# Tuning a minibinder against a DUF3421 domain-containing protein

The target is a DUF3421 domain-containing protein from Schistosomatidae.

Target sequence: MKHVNMEIYLLMAKIGKSVQIPLSWIPQSHGKYPENAISVGDGVFVVRSRFLNEMLPGKLVPKEGKCYCSHGGEEIELTEYEVLCDTSLHELGKGYEWVKSSGGEYPKRAIIAGIGSDGKPLYIAKGYVENNVCVGKLHEGHVCAYMPWGRRENPISDYEVLVWKKIKN

Starting binder sequence: MTKEEILEIMKKAIELYKKYLSTGNLSEEEQKEARELLKKYFELREEFTDEEIEEIAEKNFSERDENLFMSAFIDFQKPSFLQ

Structure prediction before any mutation:
Amino acid sequence: MKHVNMEIYLLMAKIGKSVQIPLSWIPQSHGKYPENAISVGDGVFVVRSRFLNEMLPGKLVPKEGKCYCSHGGEEIELTEYEVLCDTSLHELGKGYEWVKSSGGEYPKRAIIAGIGSDGKPLYIAKGYVENNVCVGKLHEGHVCAYMPWGRRENPISDYEVLVWKKIKN
Amino acid sequence: MTKEEILEIMKKAIELYKKYLSTGNLSEEEQKEARELLKKYFELREEFTDEEIEEIAEKNFSERDENLFMSAFIDFQKPSFLQ
């Protein structure tokens, strides 16, 4: 298992004068996550994992030792994943936010986690299924986001999309 | 000078990142290229304001490609790309 040096990721976050790369994908497994992992609440975190020929955004549920992604109508369980971590520098401020969207729309500066087999981007979306917070995918060209929950891929029309934002000093 | 160079870097980064996302693999040569694109972009980026970069990107790239470009560097900064 690759040992992740958080210090080198933080150094890379500060490139140039006031420009930063405020996010990092950090490999983890079996429910583990770094201290600066981005949570969506209720012990659920933002991840992505490769399944077949796609890199899929999804949710990490550490209590269950695995992450979950949506694919082909199903909730896919995986034990190897990358955790999205906040590597923003204090002097540059927070470089990302969640933006409300609907109907397959996504805002400017939406972060791409993967690409579908059709060659179109997969964005990172969060929302609720039966009052459970989930992280899933927004597939460009589709009219909804998809959330892994209850062994299924759940379409939802109202969601939030993760975007990067410019840092101001 | 630098506007055409930064556009070429952006185009190349987008192409390389699409390959990385779809295949999960880049050759050692492609990993070196990704690292060099990151380094060169931020060196040249110093010559522009945020507003100038936004205008260049908006005039030359779709919103999808802008998103791909910015997302590419989230991955290209990985330690494996620094080797």

Every structure and binding outcome described here is a computational prediction, with nothing measured.

## Binder helix 4 near target P121 and E140

The first variant, Y17W+E54D+R64Q, scores far below the starting design, which serves as the reference. Binder R64 lies against target P121 and forms a salt bridge with target E140. Uncharged glutamine keeps the P121 contact but gives up the bridge. Binder W17 reaches target I112, and D54 preserves a salt bridge with target K166. The lost charge pair is a plausible cost, although the whole binder also moves.

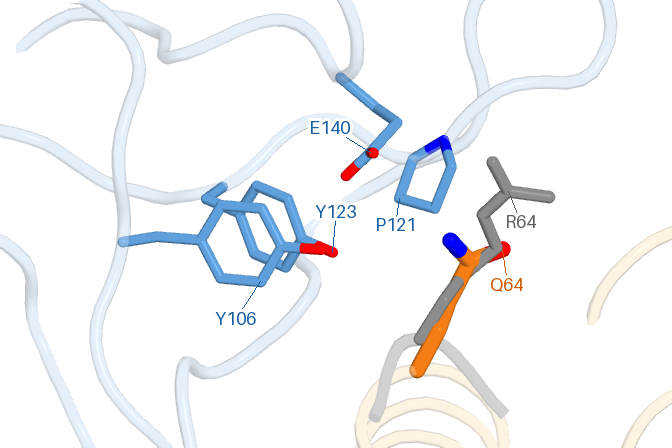
Binder R64Q with target Y106, P121, Y123 and E140; in close-ups the old side chain is gray, the new one orange and target residues blue. In every panel, a dashed line is a polar contact in that particular model; the text counts only contacts that most of the models share.

## Binder helix 1 and the surface around target R50

K18V+G24Q+E63D is predicted to be neutral and is not carried forward. In the loop after helix 1, binder Q24 hydrogen-bonds to target R50 and touches M55. However, binder L21 loses its backbone hydrogen bond to R50, and V18 no longer reaches target I115. Binder D63 trades a hydrogen bond to the backbone of target K108 for a salt bridge. These gains and losses may cancel.

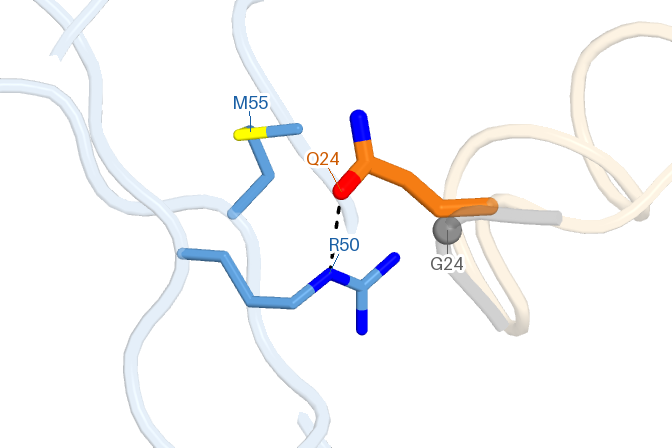
Binder G24Q with target R50 and M55.

L21F+F42L+E46L+E63A leaves predicted affinity about where it is, so the reference stays. Binder L21 rests on target G114 and I115. The larger phenylalanine also covers M55 and A113, but the backbone bond to R50 disappears. On helix 2, binder L42 moves from target I15, V19 and I21 to L11 and M12, while L46 picks up I15. Binder A63 lets go of target K108, suggesting that this contact is dispensable.

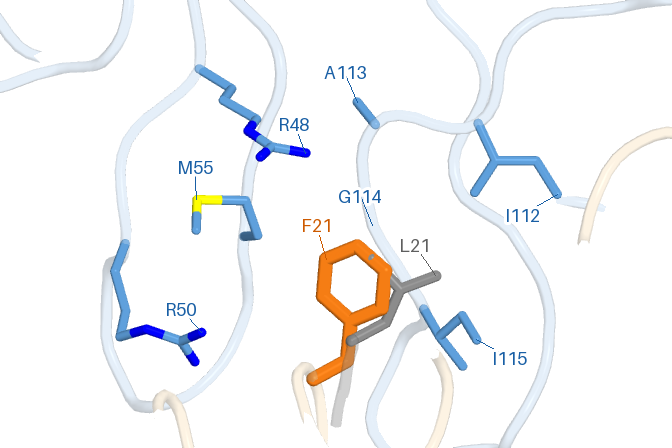
Binder L21F with target R48, R50, M55 and I112 through I115.

L21W+R45I+E46Q+R64M is predicted to destabilize the complex strongly. Binder W21 touches the same target residues as phenylalanine does, so its contacts alone do not explain the difference. Binder I45 stays on target V19, and Q46 meets I15. Binder M64 lies along target P121 and E140 without a charge to pair with the glutamate, and nearby N67 loses its hydrogen bond to the backbone of target A110. A weakened hold by helix 4 may contribute.

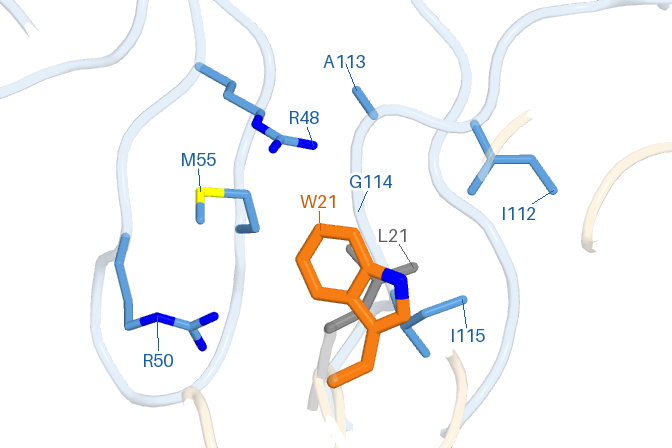
Binder L21W with target R48, R50, M55 and I112 through I115.

With L21R+E63A+M70F, predicted affinity is much lower. Binder R21 hydrogen-bonds to the backbone of target A113 but brings a positive charge close to target R48, which probably repels it. Binder F70 spreads from target W164 onto G16, V19 and I21, while binder F42 loses its contacts in that area and the binder repositions. E63A also appears in a neutral variant, making the other substitutions likelier causes.

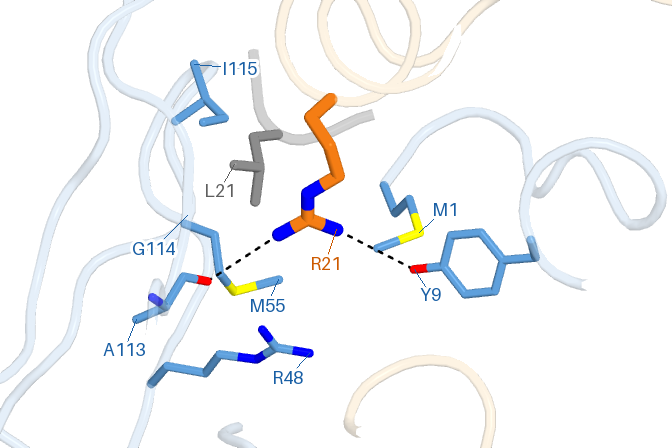
Binder L21R with target M1, Y9, R48, M55, A113, G114 and I115.

## Binder helices 2 and 4 and the target stretch from I15 to W25

L7I+F42L+E46K+D50E scores about level with the reference and is set aside. Binder position 7 stays clear of the target. Binder L42 retains only target V19, K46 grazes S18 and V19, and the longer E50 reaches target K166. Leucine at 42 again comes without a net penalty, so an aromatic ring seems unnecessary there.

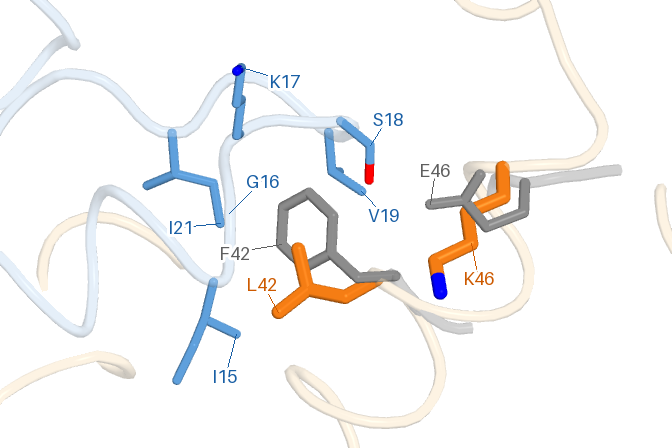
Binder F42L and E46K with target I15 through V19 and I21.

E58Q+R64K+I74H+Q77Y is predicted to be strongly deleterious. Binder Q77, just past helix 4, hydrogen-bonds to target S24 and the backbone of L23. Tyrosine replaces those bonds with contacts to target I15 and I21. Binder H74 puts a polar ring against target L23, W25 and W164, a greasy surface that probably suits isoleucine better. Binder K64 keeps the bridge to target E140 but leaves P121, and position 58 has almost no contact to lose. The binder also settles differently, which obscures the individual effects.

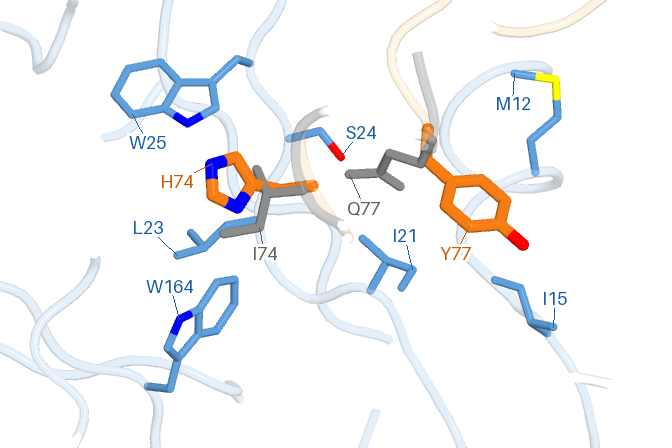
Binder I74H and Q77Y with target M12, I15, I21, L23, S24, W25 and W164.

K18R+S71T+D75Q is predicted to stabilize the complex and becomes the reference. Binder D75 forms a salt bridge with target R48 but sits near the equally negative target E82. Neutral glutamine hydrogen-bonds to R48 and presumably avoids the repulsion. Binder T71, with its extra methyl group, meets target I111, replacing serine's contact and hydrogen bond with I112. Binder R18 only brushes target I115.

The binder reseats as well: its Y17 now hydrogen-bonds to target R48 and the backbone of I112, and its Y20 meets target M55. The gain belongs to the set, since no variant separates these substitutions.

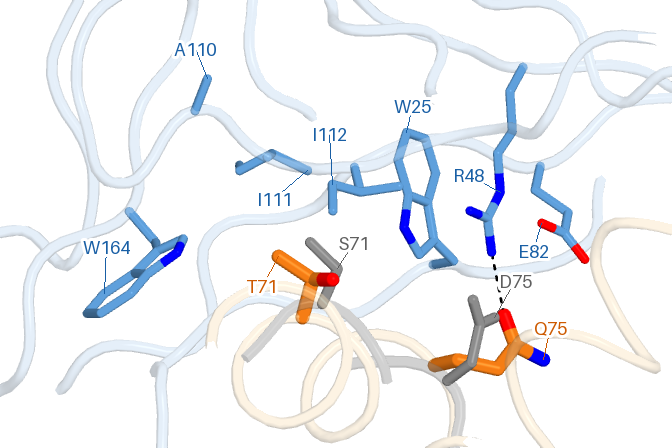
Binder S71T and D75Q with target W25, R48, E82, A110, I111, I112 and W164.

E63M+F73Y+Q75R+Q77N scores far below this new reference. The modelled binder has no reliable placement, so its contacts cannot be read. In the reference, binder Q75 bonds to target R48, where an arginine would face a like charge. Methionine at 63 cannot keep the salt bridge to target K108. Binder F73 and Q77 both lie near target Q20, and the effect of changing them is unclear.

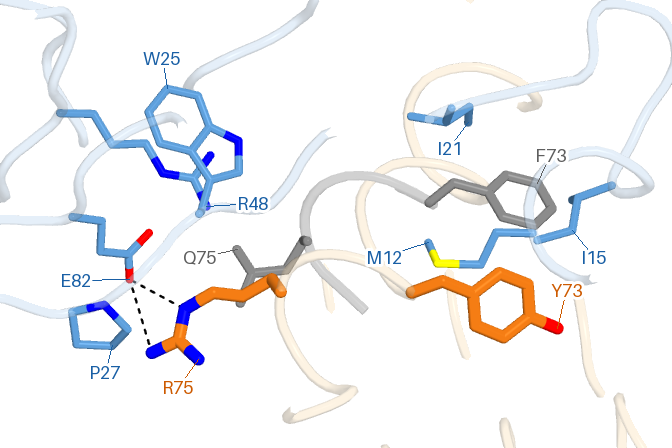
Binder Q75R and F73Y with target M12, I15, I21, W25, P27, R48 and E82.

Y17V+L68V+I74Y is also predicted to be highly deleterious, again with no dependable binding geometry. Valine at 17 cannot make tyrosine's side-chain hydrogen bonds, and valine at 68 shortens a side chain resting on target I112. Binder I74 nestles among target I21, L23, S24, W25 and I111, with a backbone hydrogen bond to W25. Tyrosine may fit this site poorly.

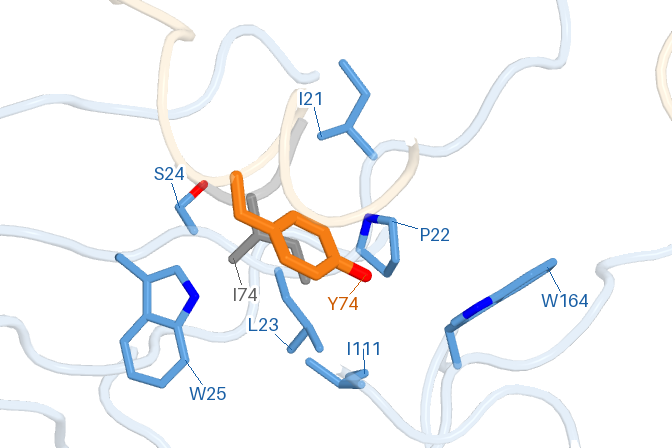
Binder I74Y with target I21 through W25, I111 and W164.

Predicted affinity falls sharply with L21F+R45D+R64N+I74T. Binder F21 keeps leucine's contacts and adds target A113, while D45 forms a salt bridge with target K14. However, the short N64 loses the bridge to target E140. Binder T74 keeps its backbone bond to target W25 and touches L23 and W164, but withdraws from I21, S24 and I111. Since L21F is tolerated in an earlier variant, the helix 4 losses are more suspect, though the binder's placement changes too.

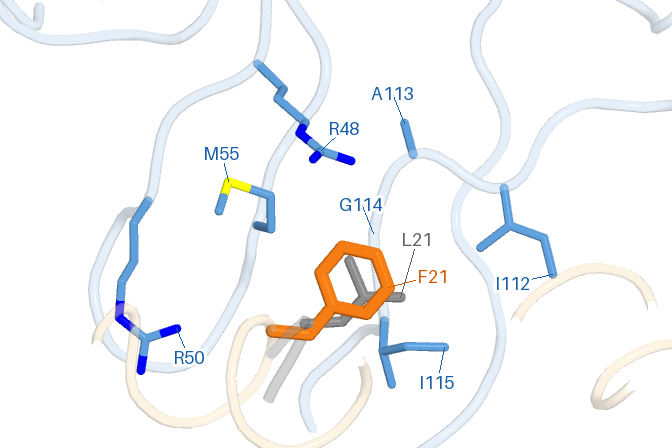
Binder L21F with target R48, R50, M55 and I112 through I115.

## Binder helix 3, the binder's tail and target W164 and K166

R35A+F42I+D50E+E54L is predicted to be beneficial and takes over as the reference. Binder L54 gives up glutamate's salt bridge with target K166 to lie against both K166 and W164. A tryptophan ring and the carbon chain of a lysine make a reasonable nonpolar seat for leucine. Binder E50 reaches the backbone of target I167 with a hydrogen bond, and I42 moves from target S18 to the hydrophobic I15. Position 35 makes no lasting contact either way. Any of the new contacts could contribute.

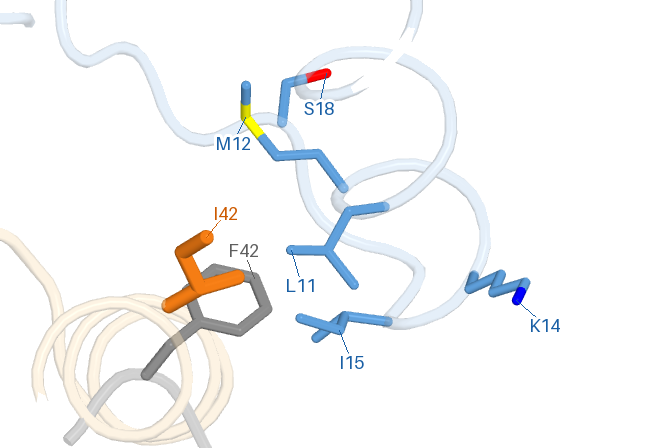
Binder F42I with target L11, M12, K14, I15 and S18.

S22A+L54E+K78S scores far below the reference. Binder A22 and S78 keep their hydrogen bonds to target R50 and W25, respectively. Binder E54 restores the salt bridge to target K166 but abandons W164, and binder T49 and E50 lose their holds on target N169 and I167. This supports a preference for nonpolar contact at 54 without isolating it.

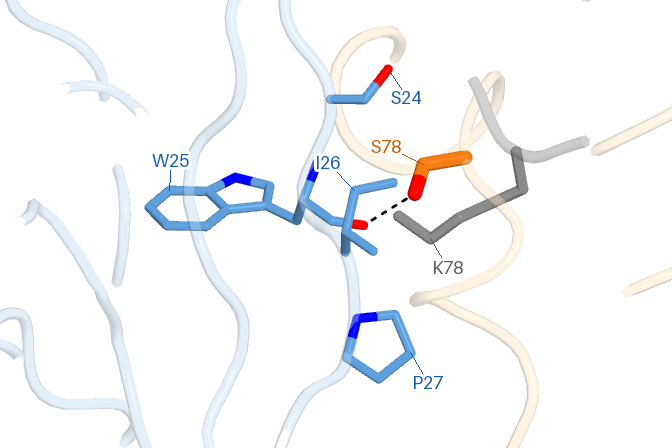
Binder K78S with target S24, W25, I26 and P27.

K39L+E63K+K78S lowers predicted affinity, though less severely. Binder L39 stays off the target, K63 bonds to the backbone of target Y106, and S78 adds a hydrogen bond to target S24. Meanwhile the binder moves, its Y20 leaves target M55 and E82, and its S22 loses the bond to target R50. These helix 1 losses may outweigh the local gains. Both variants containing K78S fare worse, but the contacts at 78 do not show why.

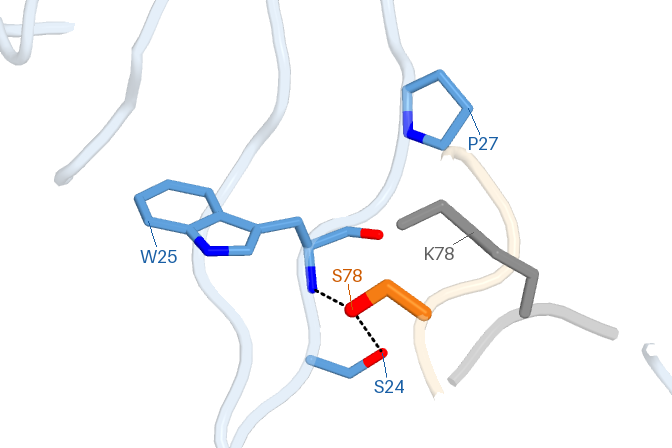
Binder K78S with target S24, W25 and P27.

## Binder helix 1 beside target G114 and I115

L21T+I42V+R64Y is predicted to destabilize the complex. The smaller binder T21 stays on target G114 and I115 but loses M55 and the backbone bond to R50. Binder V42 retains target I15. Binder Y64 touches target I112 and P121 but cannot form the salt bridge with E140. Every variant replacing R64 scores lower, even the lysine version, so arginine's combination of reach and charge may matter.

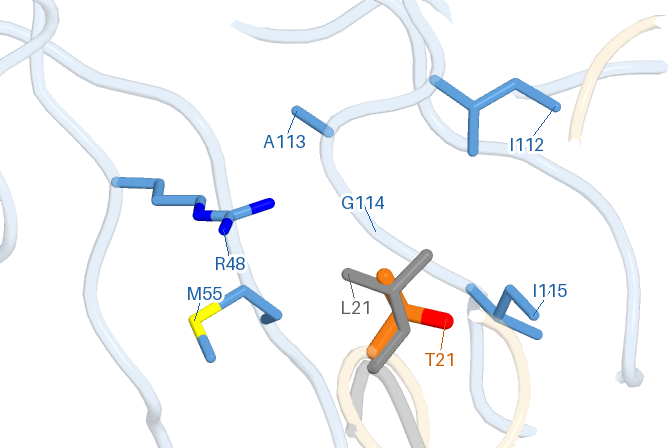
Binder L21T with target R48, M55 and I112 through I115.

L21I+S22M+L38S+I74T gives a much lower predicted affinity. Isoleucine at binder position 21 loses target M55, while M22 gains target I115 and S38 gives up only a faint contact. Binder T74 again pulls away from target S24 and I111, and binder Q77 loses its hydrogen bonds to target T87 and the backbones of I21 and L23. Isoleucine at 74 may help hold this neighboring loop in place.

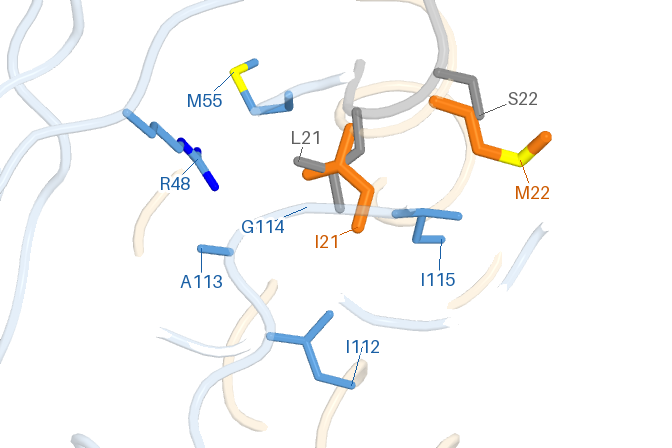
Binder L21I and S22M with target R48, M55 and I112 through I115.

## The interface as a whole

The best design carries K18R+R35A+F42I+D50E+E54L+S71T+D75Q. It scores far above the start, and its interface is predicted with confidence.

Final binder sequence: MTKEEILEIMKKAIELYRKYLSTGNLSEEEQKEAAELLKKYIELREEFTEEEILEIAEKNFSERDENLFMTAFIQFQKPSFLQ

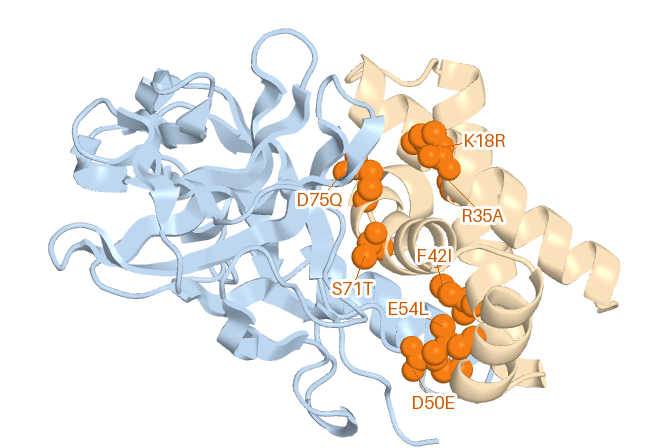
The whole final complex, with the target pale blue, the binder pale orange and side chains that differ from the start as orange spheres.

Because substitutions are always combined, preferences at single positions remain inferences. On helix 4, the predictions favor isoleucine at 74 against target L23, W25 and I111, with T71 and L68 covering target I111 and I112. They favor arginine at 64 for target P121 and E140, and neutral glutamine at 75, near the opposite charges of target R48 and E82. Binder Q77 supplies hydrogen bonds to the target's backbone and T87.

On helix 1, the favored residues are tyrosines at 17 and 20, bonding to target R48 and E82, and leucine at 21 over target M55, G114 and I115, where phenylalanine can be tolerated. Helices 2 and 3 do best with isoleucine at 42 for target I15, leucine at 54 for target W164 and K166, and a glutamate at 50 that reaches the target's backbone.

The predictions disfavor positive charge beside target R48, polar or aromatic replacements for binder I74, and changes to binder R64 or Q77. Added contacts do not reliably help when they come at the expense of these anchors.